The surface this minibinder starts out covering is a patch of loops and their neighbouring structure on a bacterial TrmH family RNA methyltransferase, where arginines and lysines lie alongside a tyrosine and an isoleucine. Every structure and binding outcome here is predicted, and none is measured.

Target: MEIIVVLDNIRSGFNVGNILRTTEFLGIKKIIALGITPLPPHKEVIKTSLGAENNLEFERRYRLKSLIEELKKEKYKIIAIEQSKNSIPYYKFTKKFKKIALIVGNEIKGINKKHLQLCDYILEVPKKGKIKESLNVGIAFAIVLSHLVFHSKSS

Starting binder: MSELQKLAKFMDRVIANDIDMEELNPKQAKKVKKYLGIPPDRPVTEKDLARIHKEAKKILASQ

Computed backbone of the complex, before any changes:
């Protein structure tokens, strides 16, 4: 199974660094960053990626729709992490695909609704708690990526 | 609202991922061109998008 991680305008270097560390630890190699997303050698990113960046491949883009269309032509299934009307709980997603592009969105606005409509699947981490309205993007990413990596192999 | 204030608000939207870079409306395209000092009669290019995001990153870093 091949996974590409797509970072849609992530603001925090600390969030990106944690995402990079998680990605490398789980054996995934490719990151595509959109827009303002900080990448190595950005100091906040390196502080939290702790060397993982040295085993990752990076590409920068500015147009998410065009990227999604390219990836679909290359037979990637496009999966977004977001809470929306069409999202399903991540743990109910049991399909196995050879090629996945996993998109995580901006900390404030998430993924643009027009782009979200182009995704094949939208996975959420369901809220059970009462205090916080949303989960940190890096933590949500870790939960969903781990599910995709291990449940696609062991189910 | 002043022209400077309008441009500042536009950059806030770029930072917040509130702008569709594939489908810039005429007002948004004009703001990109004004911010970057490029002719209004040519289309926004991929290099222009790279430049506007570099400027947005500078603003974010100053906060």
């Amino acid at each position: 199974m091949e996974i590409i991680v797509v970072l849609d305008n992530i603001r925090s270097g600390f969030n990106v660094g944690n995402i990079l560390r998680t990605t490398e630890f789980l054996g995934i190699k490719k990151i595509i960053a959109l827009g303002i997303t900080p990448l190595p050698p950005h100091k906040e990113v390196i502080k939290t990626s702790l060397g993982a960046e040295n085993n990752l491949e990076f590409e920068r883009r500015y147009r998410l729709k065009s990227l999604i269309e390219e990836l679909k032509k290359e037979k990637y299934k496009i999966i977004a992490i977001e809470q929306s009307k069409n999202s399903i709980p991540y743990y109910k997603f049991t399909k196995k695909f050879k090629k996945i592009a996993l998109i995580v969105g901006n900390e404030i606005k998430g993924i643009n609704k027009k782009h979200l409509q182009l995704c094949d699947y939208i996975l959420e981490v369901p809220k059970k708690g009462k205090i916080k309205e949303s989960l940190n993007v890096g933590i949500a990413f870790a939960i969903v990526l781990s599910h995709l990596v291990f449940h696609s192999k062991s189910s | 609202m002043s022209e400077l204030q309008k441009l500042a608000k536009f950059m806030d939207r770029v930072i917040a991922n509130d702008i569709d870079m594939e489908e810039l409306n005429p007002k948004q395209a004009k703001k990109v061109k004004k911010y970057l000092g490029i002719p209004p009669d040519r289309p926004v290019t991929e290099k222009d998008l790279a430049r506007i995001h570099k400027e947005a990153k500078k603003i974010l870093a100053s906060q």

Each variant mutates the working design, the best binder so far. Its mutations are carried forward only if computed binding goes up.

Binder Ile15 rests against target Arg11, Asp18 against target Lys109, and Leu49 against target Tyr62 and Arg63. What does I15Q/D18W/L49M do?

Result: Computed binding goes down, and the binder cannot be placed reliably. A polar glutamine or bulky tryptophan may disturb the packing, but their effects cannot be separated.

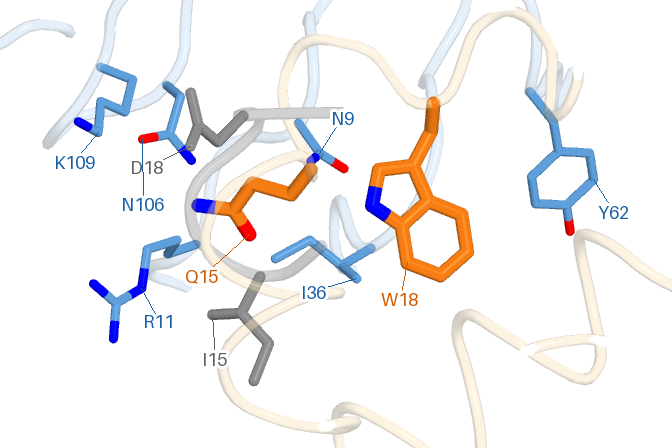
D18W and I15Q are overlaid on the earlier pose near target Arg11 and Lys109, with old side chains gray, new ones orange and target residues blue. The close-ups each come from a single predicted structure, whose polar contacts are dashed; a bond that most other predictions lack is treated as absent in the text.

What follows from I15F/A50N, given that binder Ile15 meets target Arg11 and binder Ala50 lies against target Tyr62?

Result: Computed binding falls, leaving no dependable pose. Asparagine may be too large and polar for the spot beside the tyrosine ring.

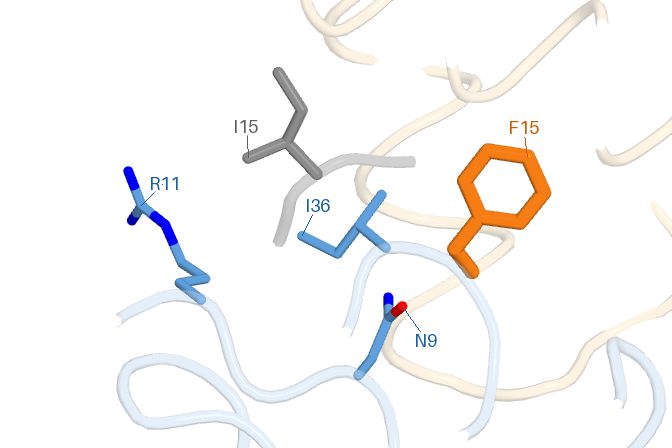
I15F is overlaid near target Asn9, Arg11 and Ile36.

Binder Asn17, in helix 1, hydrogen-bonds to target Asp8 and Asn9, while Glu46, in helix 3, forms a salt bridge with target Arg63. How does I15S/N17Y/E46I fare?

Result: Computed binding drops and the placement is uncertain. Isoleucine cannot form the salt bridge, which is one plausible cost.

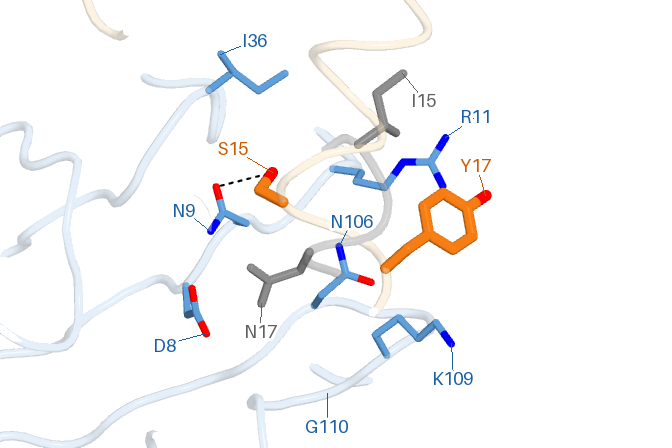
N17Y and I15S appear with target Asp8, Asn9 and Arg11.

Binder Val44 grazes target Arg63, and binder Glu46 and Ala50 both contact target Tyr62. What happens with V44E/E46R/A50Q?

Result: Computed binding goes down, with no trustworthy pose. The charge reversal at binder position 46 may repel target Arg63.

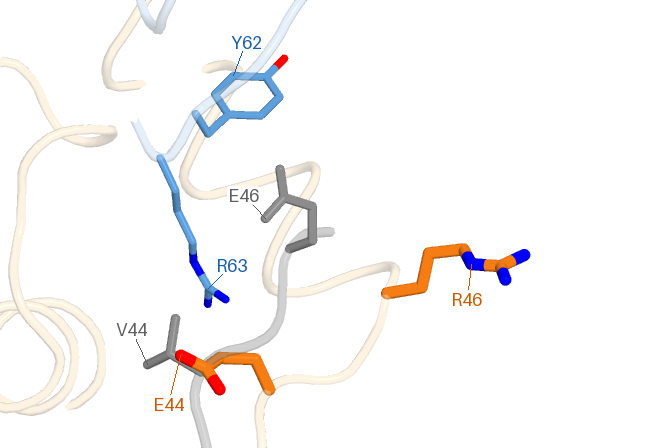
E46R and V44E are overlaid beside target Tyr62 and Arg63.

In a binder loop, Glu22 hydrogen-bonds to the backbone of target Lys65 and Ser66, and Glu23 pairs with target Lys114. What about E22G/E23D/E46K?

Result: The variant lowers computed binding and leaves the pose unresolved. Removing two acids and adding a lysine probably suits this basic surface poorly.

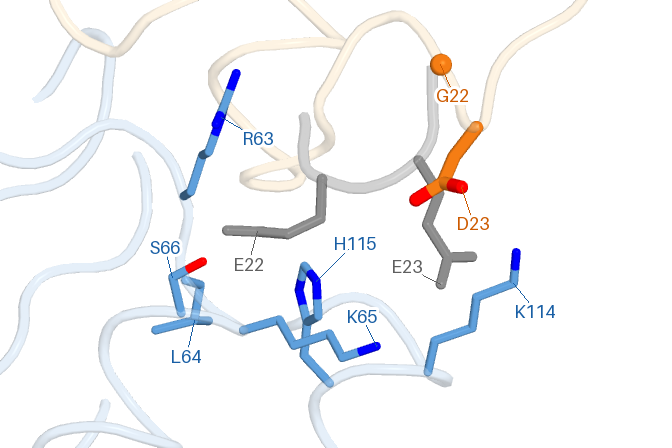
E22G and E23D are overlaid near target Lys65, Ser66 and Lys114.

Binder Asp20 brushes target Asn112, Lys114 and His115, while His53 sits against target Gly35 and Tyr62. What does D20Y/H53R bring?

Result: Computed binding declines, and no clear pose emerges. Arginine may fit against the tyrosine less well than the compact histidine ring.

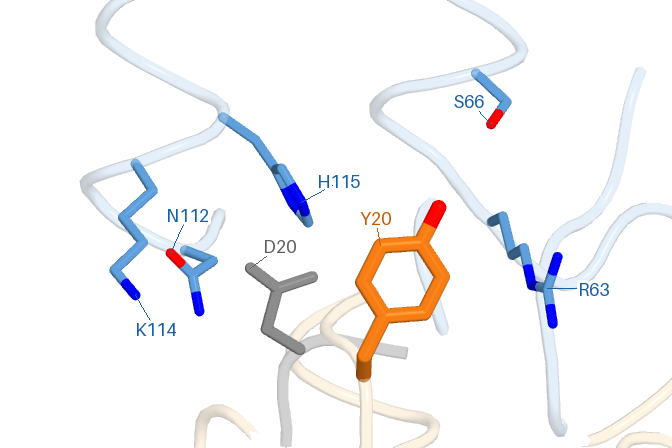
D20Y is overlaid beside target Asn112, Lys114 and His115.

Binder Asn17 bonds to target Asp8, and Lys57 touches target Ile36 near the like-charged target Arg60. How does N17H/K57W compare?

Result: Computed binding goes down, without a reliable placement. Any relief of charge repulsion may be outweighed by added bulk or disrupted hydrogen bonds.

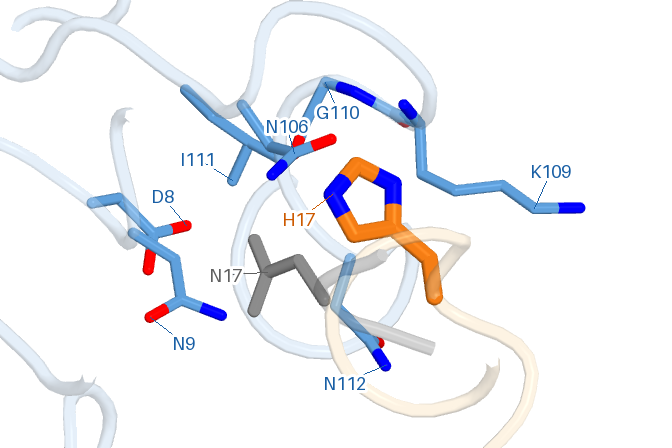
N17H is overlaid near target Asp8, Asn9 and Gly110.

What is the effect of D18A/D20N/E46L, which neutralizes binder acids lying by target Lys109, Lys114 and Arg63, respectively?

Result: Computed binding falls. The pose is uncertain, but weaker attraction to these positive residues is a reasonable explanation.

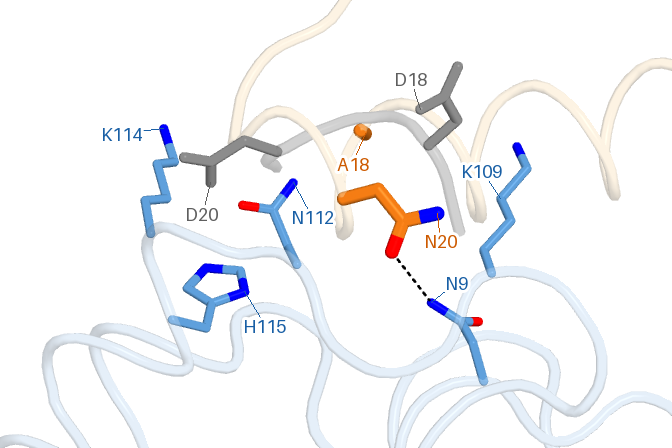
D20N and D18A appear with target Lys109, Lys114 and His115.

Binder Ala16 skims target Asn106 and Lys109, Asp18 contacts that same lysine, and Leu49 leans on target Tyr62. What comes of A16V/D18N/L49I?

Result: These modest changes reduce computed binding and leave the pose in doubt. Valine and isoleucine branch near the backbone, which may suit the two helices poorly.

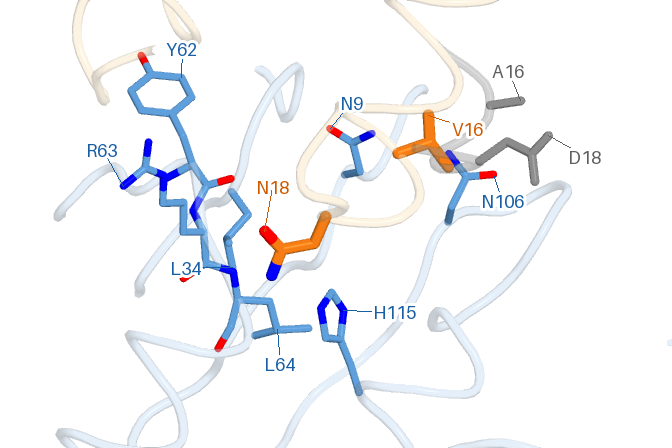
D18N and A16V are overlaid near target Asn9, Tyr62 and Asn106.

Binder Ile15, Glu22 and Lys57 contact target Arg11, Lys65 and Ile36, respectively. Which way does I15T/E22K/K57R go?

Result: Computed binding goes down, with no firm pose. Lysine cannot accept the hydrogen bonds that glutamate did, and its charge may repel target Arg63 and Lys65.

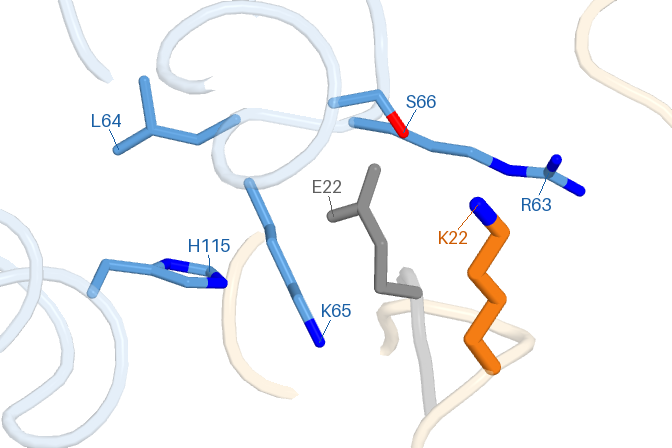
E22K is overlaid beside target Arg63, Lys65 and Ser66.

Binder Thr45 only just reaches target Arg63, while binder Ile15 and Lys57 rest on target Arg11 and Ile36. What does I15Y/T45Y/K57I do?

Result: Computed binding drops. The tyrosines might crowd the interface, though there are no reliable contacts to confirm it.

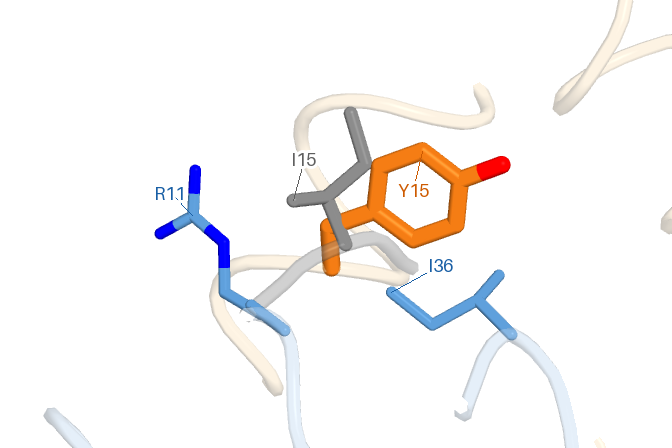
I15Y appears with target Arg11 and Ile36.

Binder Val44, in a loop, lightly touches target Arg63, and binder Ser62, in helix 3, has no lasting target contact. How does V44I/S62K fare?

Result: Computed binding goes up, and this becomes the working design. Binder Ile44 makes a backbone hydrogen bond to target Arg63, while binder Lys62 remains without a steady partner. Isoleucine may position the loop better, but neither mutation is tested alone.

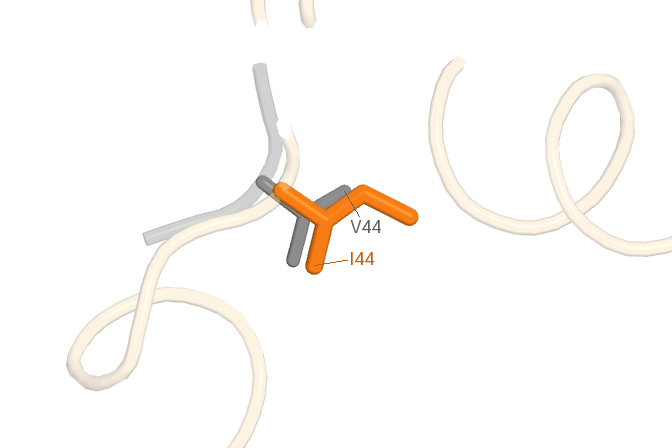
V44I is shown with no target residue close enough to draw.

Binder Ala16 now contacts target Ile108, while binder Ala50 and Lys57 still meet target Tyr62 and Ile36. What happens with A16I/A50G/K57P?

Result: Computed binding falls sharply, and no credible pose remains. Glycine and proline both tend to destabilize helices, so helix 3 probably suffers.

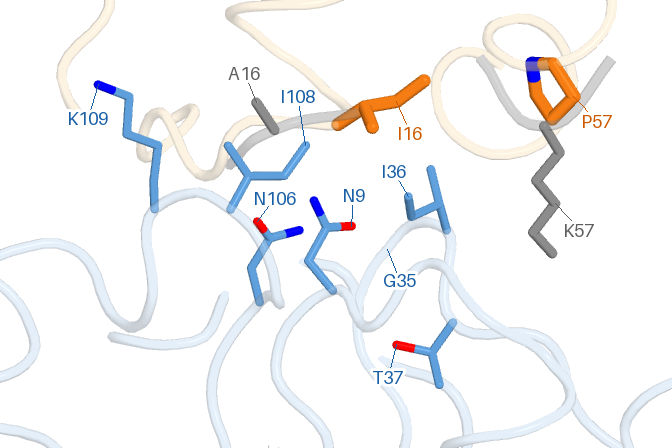
A16I and K57P are overlaid near target Ile36 and Ile108.

Binder Glu22 now hydrogen-bonds to target His115 and the backbone from target Leu64 to Ser66, and His53 contacts target Gly35, Ile36 and Tyr62. What about E22Q/H53F?

Result: Computed binding decreases and the placement is unclear. Both replacements roughly preserve shape, suggesting that charge or hydrogen bonding matters at one or both sites.

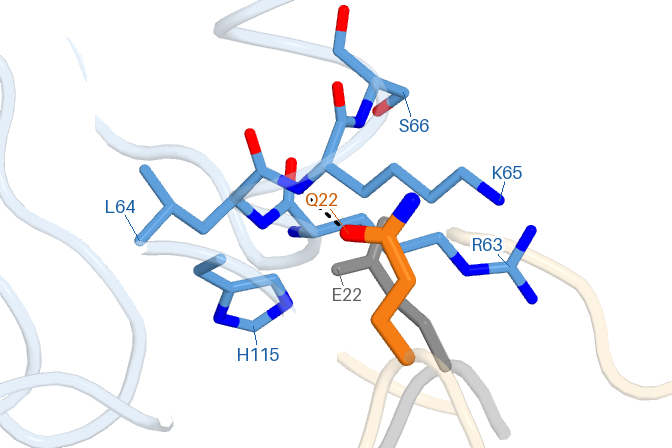
E22Q appears with target Leu64, Lys65, Ser66 and His115.

How does A16L/E22K/L49A compare, where the original binder residues touch target Ile108, Lys65 and Tyr62, respectively?

Result: Computed binding goes down, with no convincing pose. The charge reversal may again be costly, and alanine offers the tyrosine less surface than leucine.

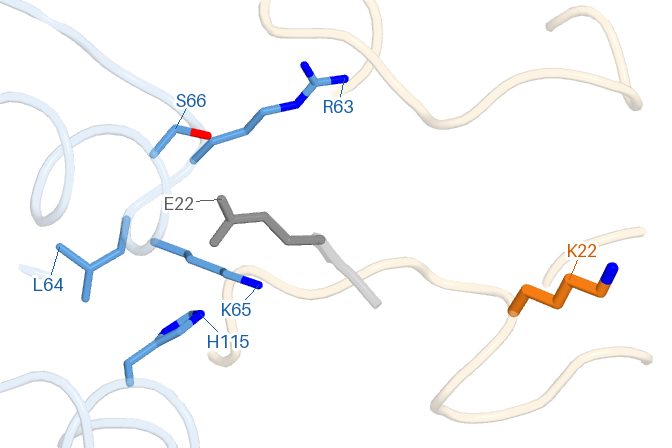
E22K is overlaid near target Arg63, Lys65 and His115.

Binder Ile15 now lies on target Ile36, Asp20 grazes target His115, and Glu23 forms salt bridges with target Lys65 and Lys114. What follows from I15V/D20F/E23G?

Result: Computed binding declines and the binder shifts. Its Val15 contacts target Gly35 and Ile36, but its Phe20 and Gly23 hold nothing steadily. Losing the salt bridges, along with hydrogen bonds to target Asp8 and Asn9, may explain the decline.

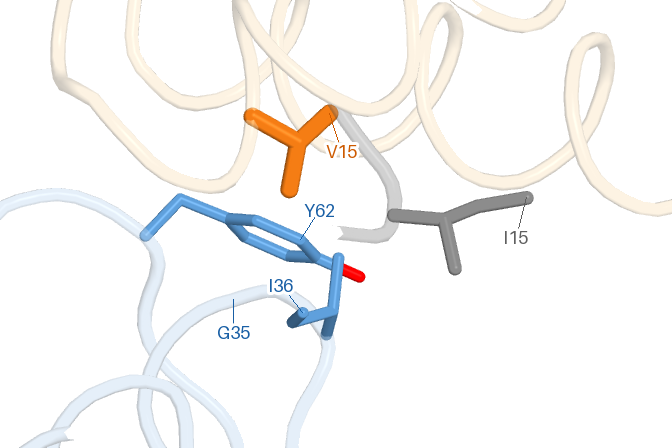
I15V appears by target Gly35, Ile36 and Tyr62, with the old binder laid onto the new pose.

Binder Met21 and Asn25 sit in a loop and Lys47 in helix 3, all without steady target contact. What does M21F/N25F/K47E do?

Result: Computed binding rises greatly, making this the working design. None of the new residues holds the target, yet the pose shifts. Binder Ile15 gains packing against target Gly35 and Tyr62, binder Ala16 moves from target Ile108 to Ile36, and backbone hydrogen bonds to target Asn9 and Asn106 disappear. A reshaped loop or more negative overall charge may be responsible.

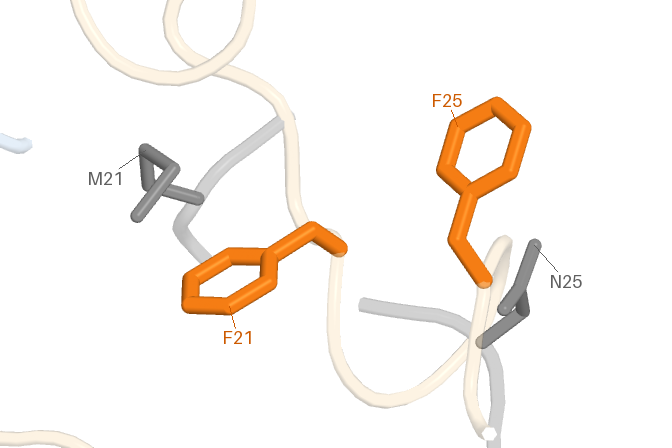
M21F and N25F are shown with the old binder laid onto the new pose and no target residue within drawing range.

Binder Asp18 now bonds to the backbone of target Leu64. Binder Glu46 pairs with target Arg61 and bonds to the backbone of target Tyr62 and Arg63, both of which binder Leu49 contacts. What comes of D18S/E46D/L49V?

Result: Computed binding plunges, leaving no dependable pose. All three side chains become shorter and may no longer reach their partners, even though binder position 46 keeps its charge.

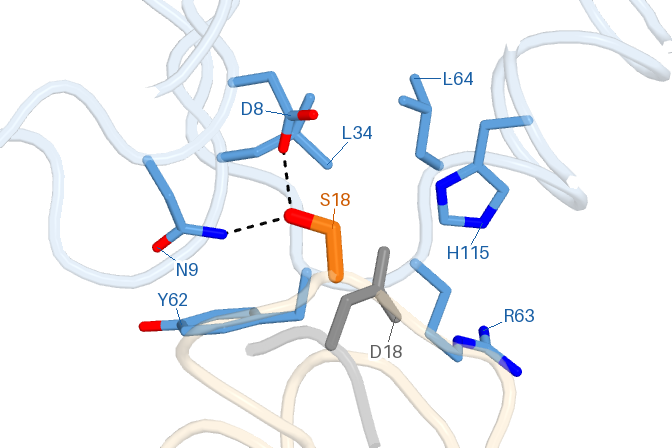
D18S appears with target Asp8, Leu64 and His115.

Binder Leu24 and Gln63 lie in loop regions and Ala56 in helix 3, none in sustained contact with the target. How does L24T/A56V/Q63L fare?

Result: Computed binding goes up, and the mutations are kept. The new residues make no steady target contacts either. Elsewhere, binder Glu22 gains a salt bridge with target Arg63 and binder His53 loses contact with target Arg60, so the benefit is probably indirect.

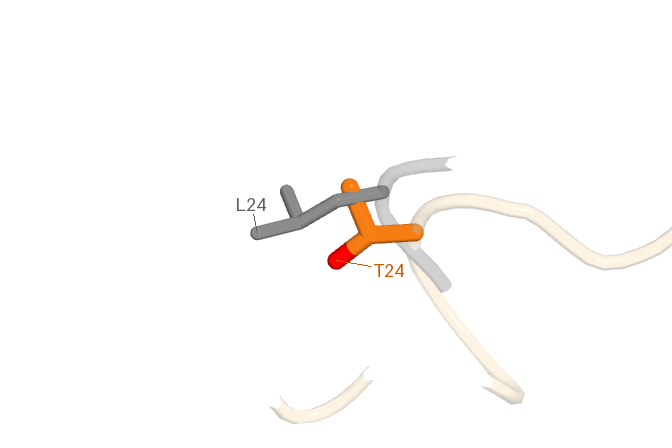
L24T is shown with no target residue near enough to draw.

The best design combines V44I/S62K, M21F/N25F/K47E and L24T/A56V/Q63L. Its computed binding is far above that of the starting binder, and its interface is confidently predicted.

Final binder: MSELQKLAKFMDRVIANDIDFEETFPKQAKKVKKYLGIPPDRPITEEDLARIHKEVKKILAKL

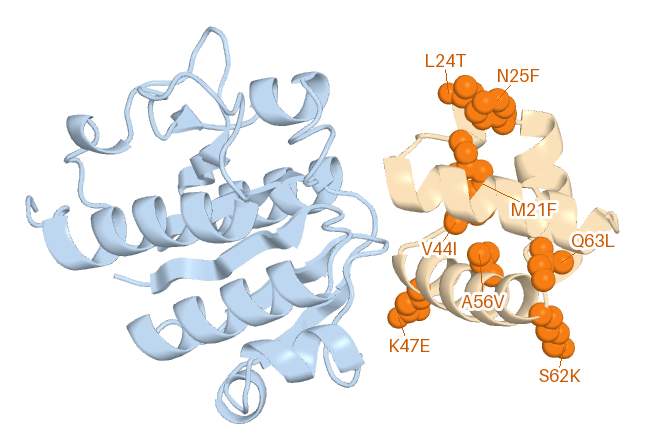
The final complex shows the target in pale blue and the binder in pale orange, with side chains that differ from the start as orange spheres.

The predictions favor a binder built around target Tyr62. Nonpolar Ile15 and Leu49, a small Ala50 and a hydrogen-bonding His53 on the binder surround it, while binder Ala16 covers target Ile36. They also favor well-placed polar groups on the binder: Glu46 for target Arg61 and the adjacent backbone, Glu22 and the Ile44 backbone for target Arg63, Asp18 for the backbone of target Leu64, and Asn17 for target Lys109.

The changes to avoid appear to be removing or reversing those acids, resizing the packing residues, and putting helix breakers into helix 3. Because mutations always come in groups, these single-position preferences are inferences. The predicted gains come from keeping the contact residues and varying positions that touch the target lightly or not at all.